Biochemist: The target is an archaeal VapC family toxin from a type II toxin-antitoxin system: MPYVYDTYAVLEYLSGNRRYARYFEEDYGFLTVLNLMEVYYAVLTRFGEEAAEEAYSAAATFLLEFGEEDVKEAMKLRFKLRRRGLNISYADALGYHLSLKLKVKFLTGDIVFKGLENVKFVR

The starting binder is a nanobody, numbered sequentially along its chain: EVQLVESGGGLVQPGGSLTLSCAASGFTFSLYIMAWYRQAPGKKRELVAYIYGEGKTFYMKSVKGRFTISRDNAKNSVYLQMNSLRAEDTAVYYCAAVRLSTGEEYWGQGTLVTVSS

Computed backbone of the complex, before any changes:
Amino acid sequence: MPYVYDTYAVLEYLSGNRRYARYFEEDYGFLTVLNLMEVYYAVLTRFGEEAAEEAYSAAATFLLEFGEEDVKEAMKLRFKLRRRGLNISYADALGYHLSLKLKVKFLTGDIVFKGLENVKFVR
Amino acid sequence: EVQLVESGGGLVQPGGSLTLSCAASGFTFSLYIMAWYRQAPGKKRELVAYIYGEGKTFYMKSVKGRFTISRDNAKNSVYLQMNSLRAEDTAVYYCAAVRLSTGEEYWGQGTLVTVSS
Repeated sequence: MPYVYDTYAVLEYLSGNRRYARYFEEDYGFLTVLNLMEVYYAVLTRFGEEAAEEAYSAAATFLLEFGEEDVKEAMKLRFKLRRRGLNISYADALGYHLSLKLKVKFLTGDIVFKGLENVKFVR
Repeated sequence: EVQLVESGGGLVQPGGSLTLSCAASGFTFSLYIMAWYRQAPGKKRELVAYIYGEGKTFYMKSVKGRFTISRDNAKNSVYLQMNSLRAEDTAVYYCAAVRLSTGEEYWGQGTLVTVSS
């Protein structure tokens, strides 16, 4: 069963957290260029460009493209959640929107999503 | 309380070998990328090598082929085997623990390695 991955899950997997291994190795999933941007920056700031390129290439195999309407719908979703006191990043809003649109679960370790529909929470 | 304690530094001749150890406590060791950094006199601290929780390793160009990083998750320890040592390897070596997903990082106090005739 496929998932949409948040950046937290990707970084935990790349860092060797066995709790995430099956979702990337046995299951399948998707992420967006916003997740790639966050992965690249997180690795770059700690371990430099060579390491960041490698992490980006590994994560890019899951890349899912999206359109202008996805952007608008994701931002409307973020706005609604924010009014409920749930503050999520732009990347998470886009990923969560895509998970709802595609009818696949959003894989996340962010407690803000615990209890929301269509979420696979792993921490 | 998080602790990273380096050991194994000392004086060694050029071409010699030395093993550094770092004992960790106070956090879930296997979730952290472990790294060795060094700071030579008058220079900025630089990355040497790092190792992911499951054992995948990376080395900076200047040490690749001469240094080996390893970890023992059961003992909460990370090691740096340094072979074919050169004068330019003289530095204080630091152990670090990094968790990319949270931005957390922890540092040891360092151990001195001197490569001299």

How does it sit?

Structural biologist: Every structure and verdict on binding here comes from prediction, with nothing measured. The nanobody covers a mostly helical patch. Its Ile33, Leu47, Tyr50, Val98 and Leu100 surround target Phe47, while CDR2 lies along target Leu14 to Gly16. CDR3 makes salt bridges to target Glu12 and Arg46.

Biochemist: That design is the current lead. What does the swap Arg99→Tyr do in the first round?

Structural biologist: Arg99, in CDR3, pairs with target Glu12. The swap is expected to hurt badly. No reliable pose emerges, but tyrosine presumably cannot replace a positive charge facing a carboxylate.

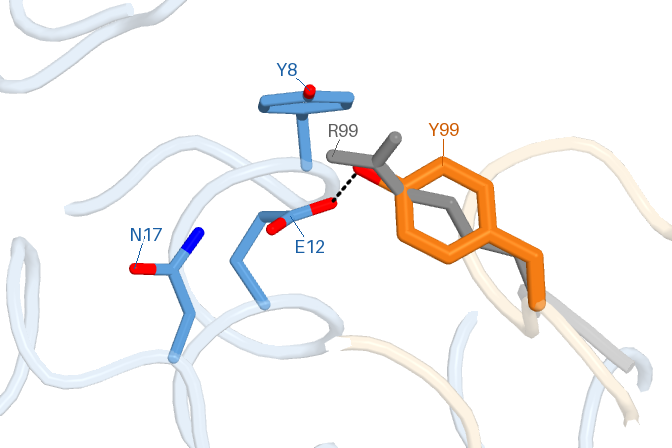
Arg99→Tyr near target Tyr8, Glu12 and Asn17, with the old side chain gray, the new one orange and target residues blue. These views use one predicted model apiece and draw its polar contacts as dashes; the discussion ignores those that don't recur across predictions.

Biochemist: What about Ile33→Pro with Tyr52→His?

Structural biologist: Ile33 in CDR1 touches target Ser15 and Phe47, and Tyr52 in CDR2 touches target Leu14 and Ser15. The pair is predicted to be neutral. Proline keeps only Ser15, and histidine meets target Ser15 and Gly16. Binder Leu100 loses target Val43, while binder Glu54 gains a salt bridge to target Arg18, perhaps offsetting the lost packing.

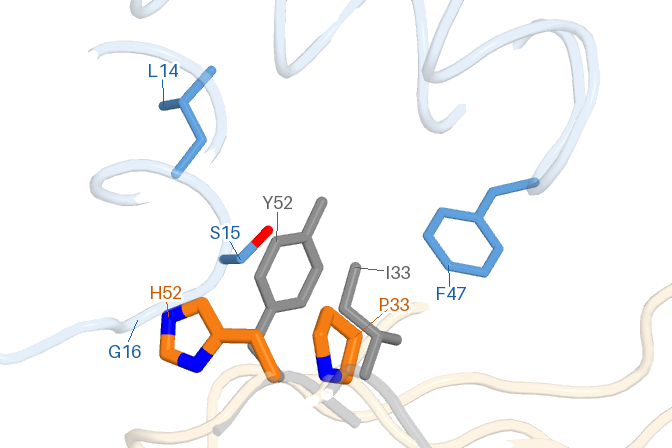
Ile33→Pro and Tyr52→His beside target Leu14, Ser15, Gly16 and Phe47.

Biochemist: And Val98→Ile?

Structural biologist: Val98, in CDR3, rests against target Arg46 and Phe47. The variant matches the current lead in silico. Isoleucine has the same partners, so its extra carbon seems to add little.

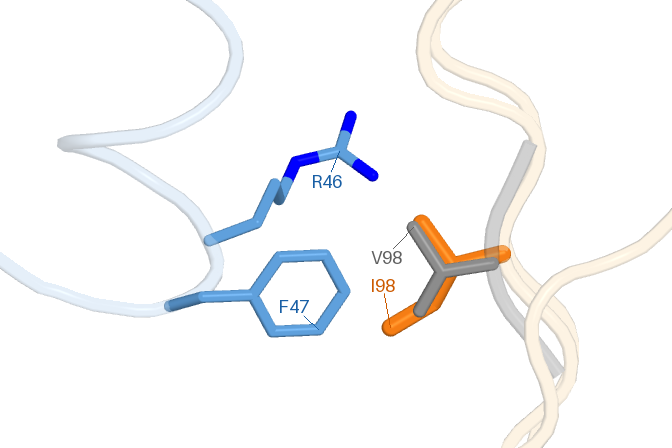
Val98→Ile with target Arg46 and Phe47.

Biochemist: How does Leu100→Arg fare?

Structural biologist: Leu100, also in CDR3, nestles among target Leu11, Val43, Arg46 and Phe47. This swap is predicted to be strongly deleterious. The complex cannot be placed with confidence, probably because a positive charge suits neither the greasy surroundings nor the target's nearby arginine.

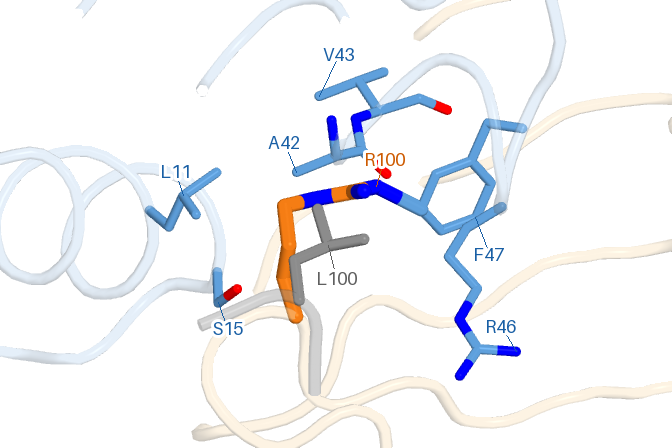
Leu100→Arg amid target Leu11, Val43, Arg46 and Phe47.

Biochemist: Suppose Tyr52→Trp comes with Arg99→Leu?

Structural biologist: Tyr52 lies against target Leu14 and Ser15, and Arg99 bridges to target Glu12. The variant underperforms severely in silico, with no dependable pose. Losing the charge could be enough, judging by the first round, so tryptophan's own effect is unknown.

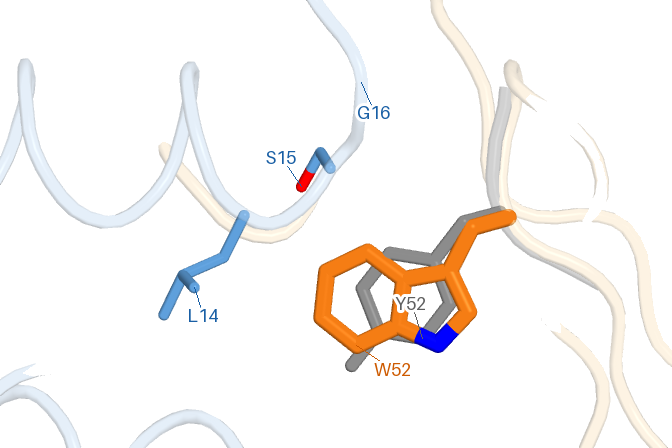
Tyr52→Trp beside target Leu14, Ser15 and Gly16.

Biochemist: What of Glu54→Pro and Ser101→Gly?

Structural biologist: Binder Glu54, in CDR2, touches target Gly16. Ser101, in CDR3, contacts target Tyr8 and hydrogen-bonds to target Glu12. Together the swaps are expected to hurt, and the pose is uncertain. Proline may strain one loop, or glycine may loosen the other.

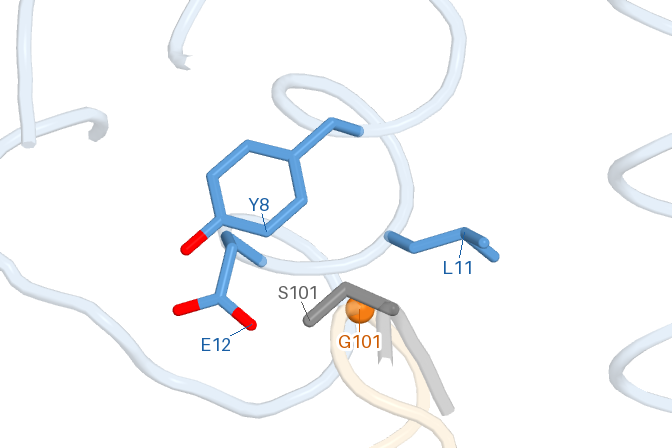
Ser101→Gly near target Tyr8, Leu11 and Glu12.

Biochemist: And Ala35→Ser?

Structural biologist: Ala35, in CDR1, just grazes target Phe47. Serine is predicted to be neutral and makes no lasting contact. Binder Glu54 gains a salt bridge to target Arg18, while binder Tyr37, Val98 and Leu100 lose contacts with target Arg46, Phe47 and Val43, respectively. These shifts may cancel.

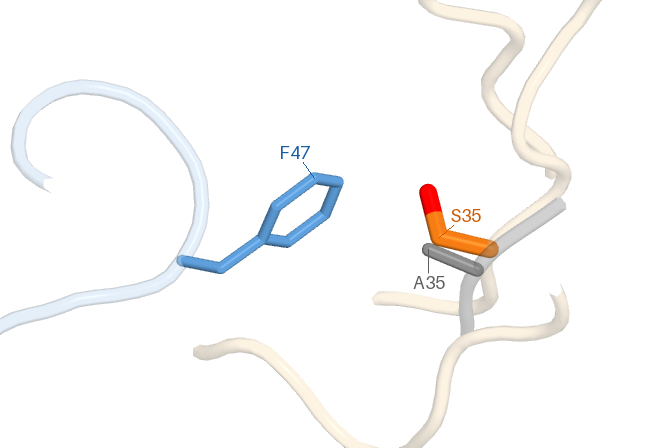
Ala35→Ser beside target Phe47.

Biochemist: What happens with Val98→Thr plus Ser101→Ala?

Structural biologist: Val98 touches target Arg46 and Phe47, and Ser101 meets target Tyr8 and Glu12. The pair performs about like the current lead in silico. Threonine keeps only Arg46, and alanine keeps both neighbours without the hydrogen bond to Glu12. That bond therefore looks dispensable.

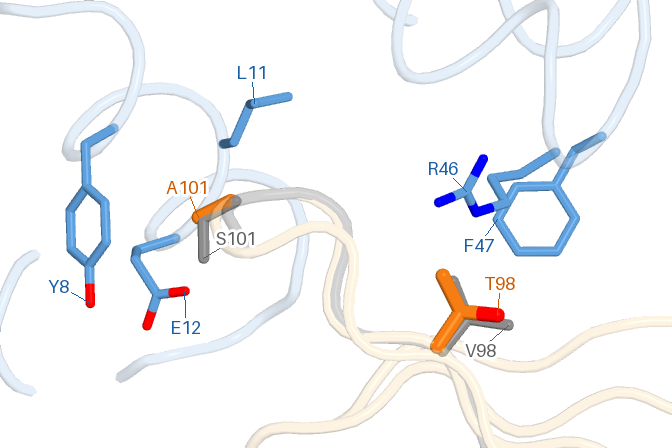
Val98→Thr and Ser101→Ala with target Tyr8, Glu12, Arg46 and Phe47.

Biochemist: How about Arg99→Asn?

Structural biologist: Arg99 supplies the salt bridge to target Glu12. Asparagine is predicted to be deleterious and gives no trustworthy pose. It is polar but short and uncharged, which suggests that this site needs reach, charge or both.

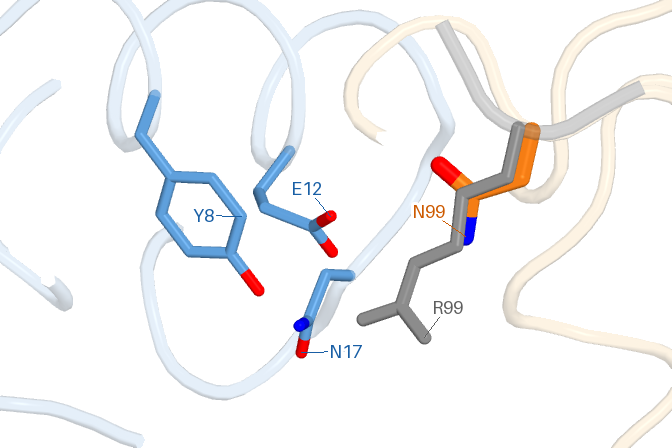
Arg99→Asn near target Tyr8, Glu12 and Asn17.

Biochemist: And Leu100→Ile together with Glu105→Arg?

Structural biologist: Leu100 sits in the hydrophobic patch by target Phe47, and Glu105 in CDR3 pairs with target Arg46. The variant underperforms in silico, leaving its placement unclear. Reversing the charge could repel Arg46, and isoleucine's branching could fit poorly, but this round cannot separate the two.

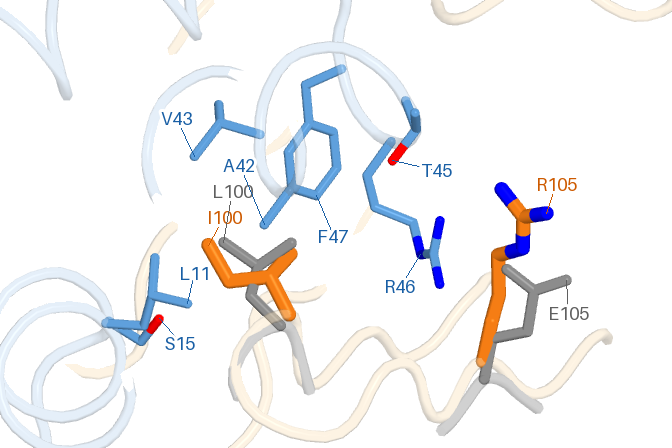
Leu100→Ile and Glu105→Arg with target Leu11, Val43, Arg46 and Phe47.

Biochemist: What do Ala35→Trp and Thr102→Trp do?

Structural biologist: Ala35 lightly brushes target Phe47, as Thr102 in CDR3 does target Tyr8. The combination is expected to hurt greatly. There is no convincing pose, though one or both large rings may simply lack room.

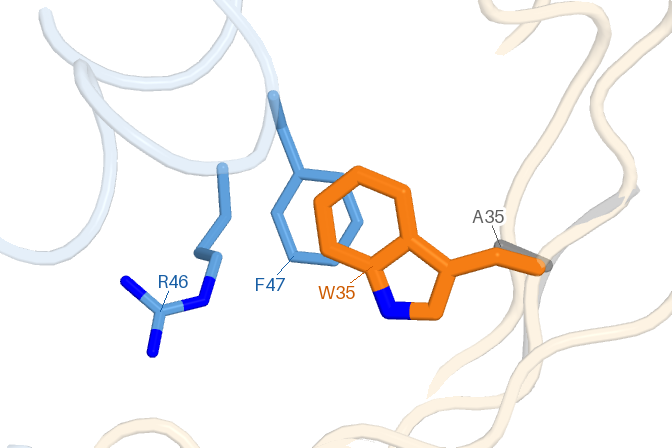
Ala35→Trp laid onto the earlier design's pose, near target Arg46 and Phe47.

Biochemist: What about Gly103→Glu?

Structural biologist: Gly103, in CDR3, hydrogen-bonds through its backbone to target Arg46. The swap is predicted to be neutral. Glutamate finds no stable partner, and binder Leu100 loses target Val43. Merely putting an acid near that arginine appears insufficient.

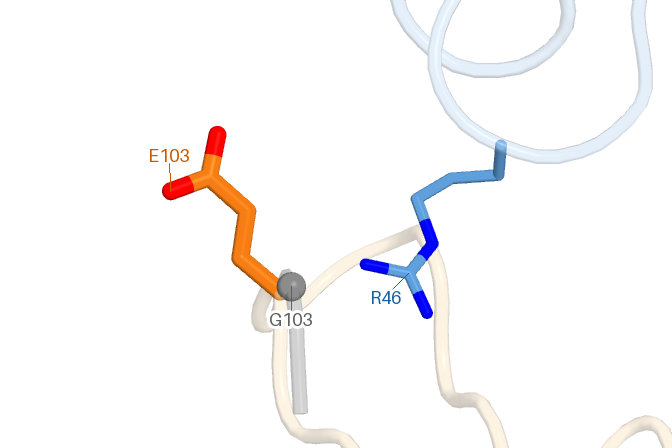
Gly103→Glu near target Arg46.

Biochemist: And Glu54→Val?

Structural biologist: Binder Glu54 leans on target Gly16. Valine is expected neither to help nor to hurt. It only skims target Gly16 and Arg18, so the glutamate probably contributes little.

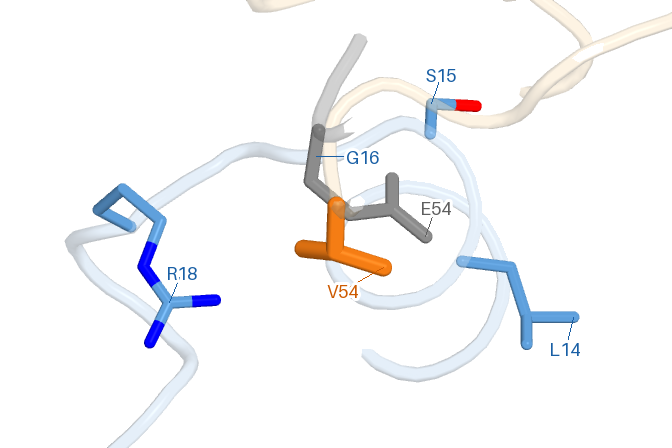
Glu54→Val near target Gly16 and Arg18.

Biochemist: How does Glu54→Asp with Gly103→Asp do?

Structural biologist: Binder Glu54 touches target Gly16, and the backbone of Gly103 bonds to target Arg46. This pair outperforms the start in silico and becomes the current lead. Asp54 keeps Gly16 and Asp103 forms a salt bridge with Arg46, although binder Leu100 loses target Val43. Aspartate may position its charge better than glutamate at 103, but neither swap is tested alone, so the credit stays with the pair.

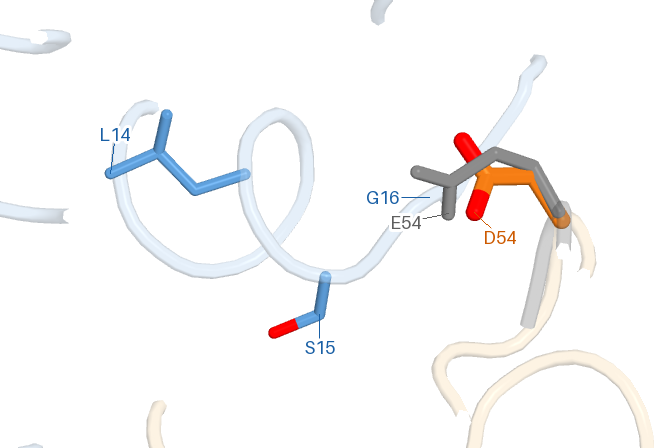
Glu54→Asp beside target Leu14, Ser15 and Gly16.

Biochemist: On that background, what does Gly53→Leu do?

Structural biologist: Gly53, in CDR2, shares a backbone-to-backbone hydrogen bond with target Ser15. Leucine is predicted to be strongly beneficial and joins the current lead. It preserves that bond and lays its side chain over target Ser15, Gly16 and Asn17, while binder Leu31 loses contact with Asn17. The gain plausibly comes from covering more of this loop, and perhaps from a less flexible backbone.

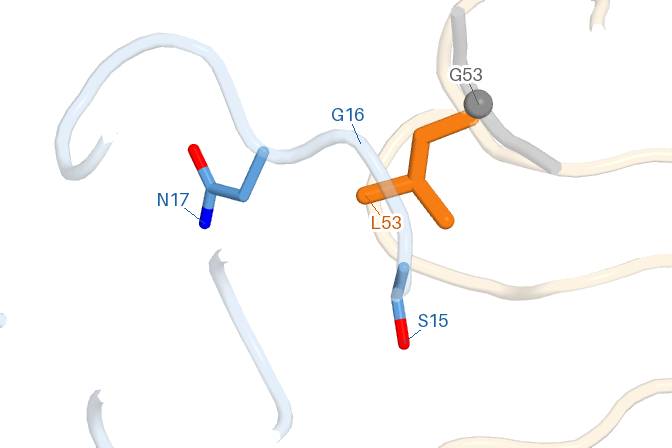
Gly53→Leu with target Ser15, Gly16 and Asn17.

Biochemist: And Ile33→Tyr?

Structural biologist: Ile33 contacts target Ser15 and Phe47. The variant is level with the current lead in silico, so isoleucine stays. Tyrosine reaches the same two residues, and binder Asp54 slips off target Gly16. Position 33 seems to tolerate quite different shapes.

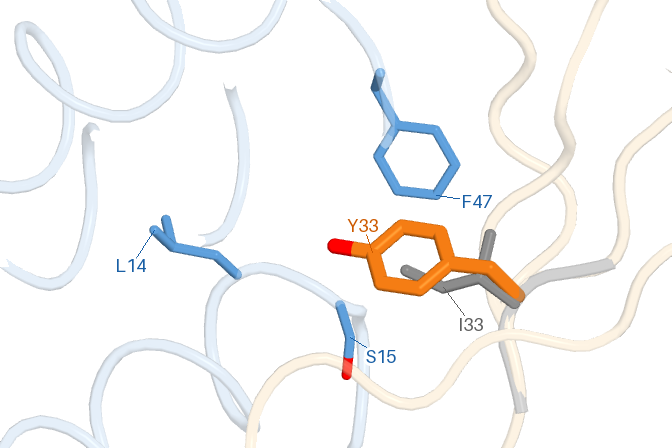
Ile33→Tyr near target Leu14, Ser15 and Phe47.

Biochemist: What about Leu100→Tyr?

Structural biologist: Leu100 now touches target Leu11, Arg46 and Phe47. Tyrosine is predicted to be neutral and is not kept. It adds target Ser15 and Val43, while binder Ala35 meets Phe47 and the backbone of binder Thr102 bonds to Arg46. However, that arginine loses its salt bridge with binder Asp103 and its packing with binder Glu105. The ring apparently fits, but trades one set of contacts for another.

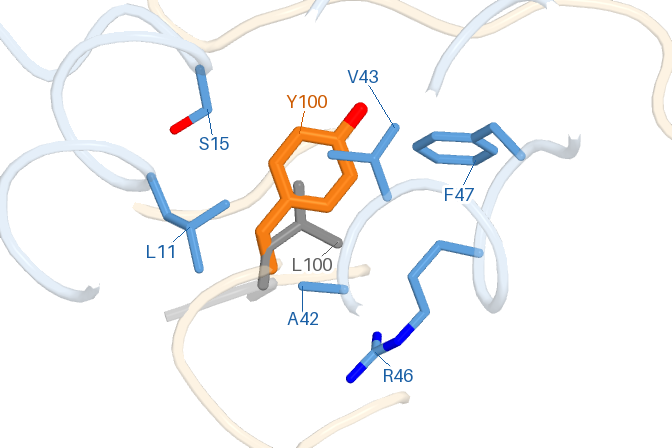
Leu100→Tyr amid target Leu11, Ser15, Val43, Arg46 and Phe47.

Biochemist: How does Asp103→Tyr fare?

Structural biologist: In the current lead, Asp103 holds target Arg46 by a salt bridge and a backbone hydrogen bond. The swap is expected to make little difference, so aspartate remains. Tyrosine hardly reaches Arg46. The contacts do not explain this tolerance, which cautions against crediting that bridge for the earlier gain.

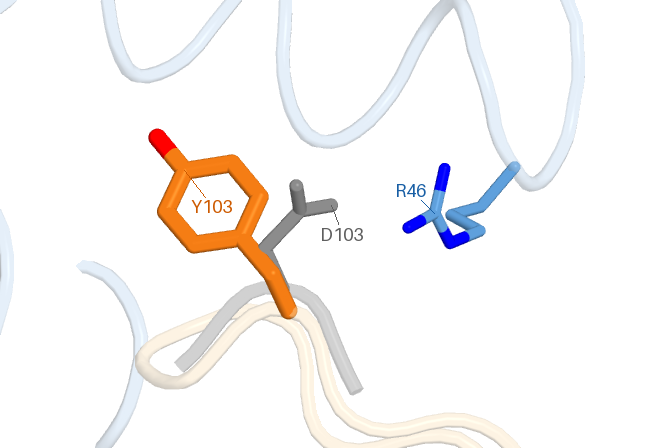
Asp103→Tyr near target Arg46.

Biochemist: And Tyr52→Arg?

Structural biologist: Tyr52 now rests on target Ser15. Arginine is expected to help and is carried forward. It keeps that contact and adds a hydrogen bond to the backbone of target Leu14. A long, positive donor probably suits an exposed carbonyl at the end of this helix.

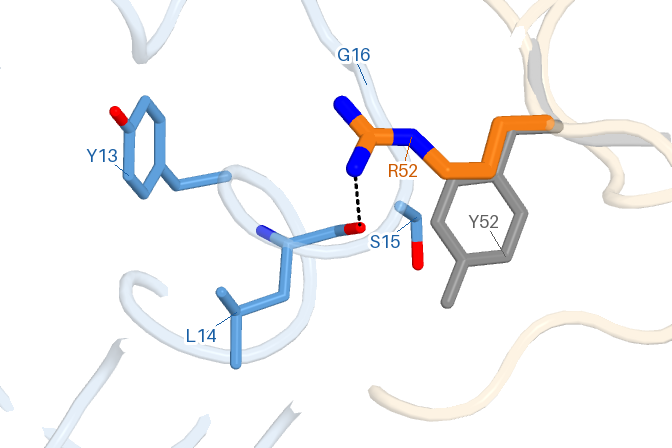
Tyr52→Arg beside target Tyr13, Leu14, Ser15 and Gly16.

Biochemist: Which design comes out best overall?

Structural biologist: The one carrying Tyr52→Arg, Gly53→Leu, Glu54→Asp and Gly103→Asp. It far outperforms the start in silico and has a confidently predicted interface: EVQLVESGGGLVQPGGSLTLSCAASGFTFSLYIMAWYRQAPGKKRELVAYIRLDGKTFYMKSVKGRFTISRDNAKNSVYLQMNSLRAEDTAVYYCAAVRLSTDEEYWGQGTLVTVSS

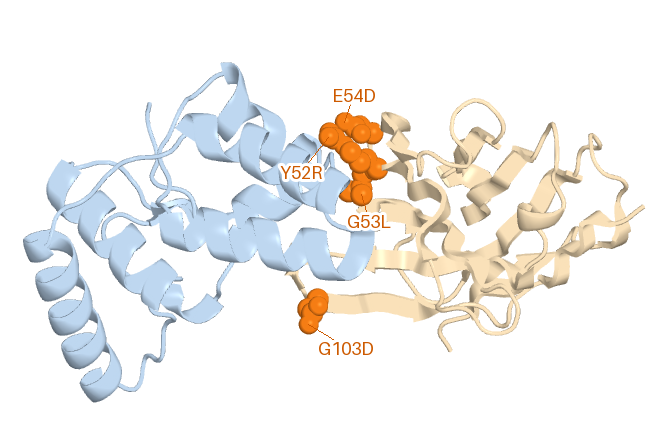
The whole final complex, with the target pale blue, the binder pale orange and side chains that differ from the start as orange spheres.

Biochemist: So what does this target want from a binder?

Structural biologist: The predictions favor close coverage of target Leu14 to Asn17, with binder Leu53 adding packing to a backbone hydrogen bond and Arg52 donating to the target's backbone. They favor a hydrophobic cluster around target Phe47, including leucine or tyrosine at binder position 100. They also favor arginine at binder 99 opposite target Glu12, since every variant lacking it fares worse.

Acids at binder 103 and 105 complement target Arg46, though the evidence is softer: Asp103 arrives together with Asp54 and proves replaceable, and Glu105 changes only in a pair. Binder positions 33 and 98 accept some variety. The predictions argue against removing the charge at 99 or adding a positive one at 100. They also disfavor three pairings in the binder: Pro54 with Gly101, Ile100 with Arg105, and tryptophans at 35 and 102.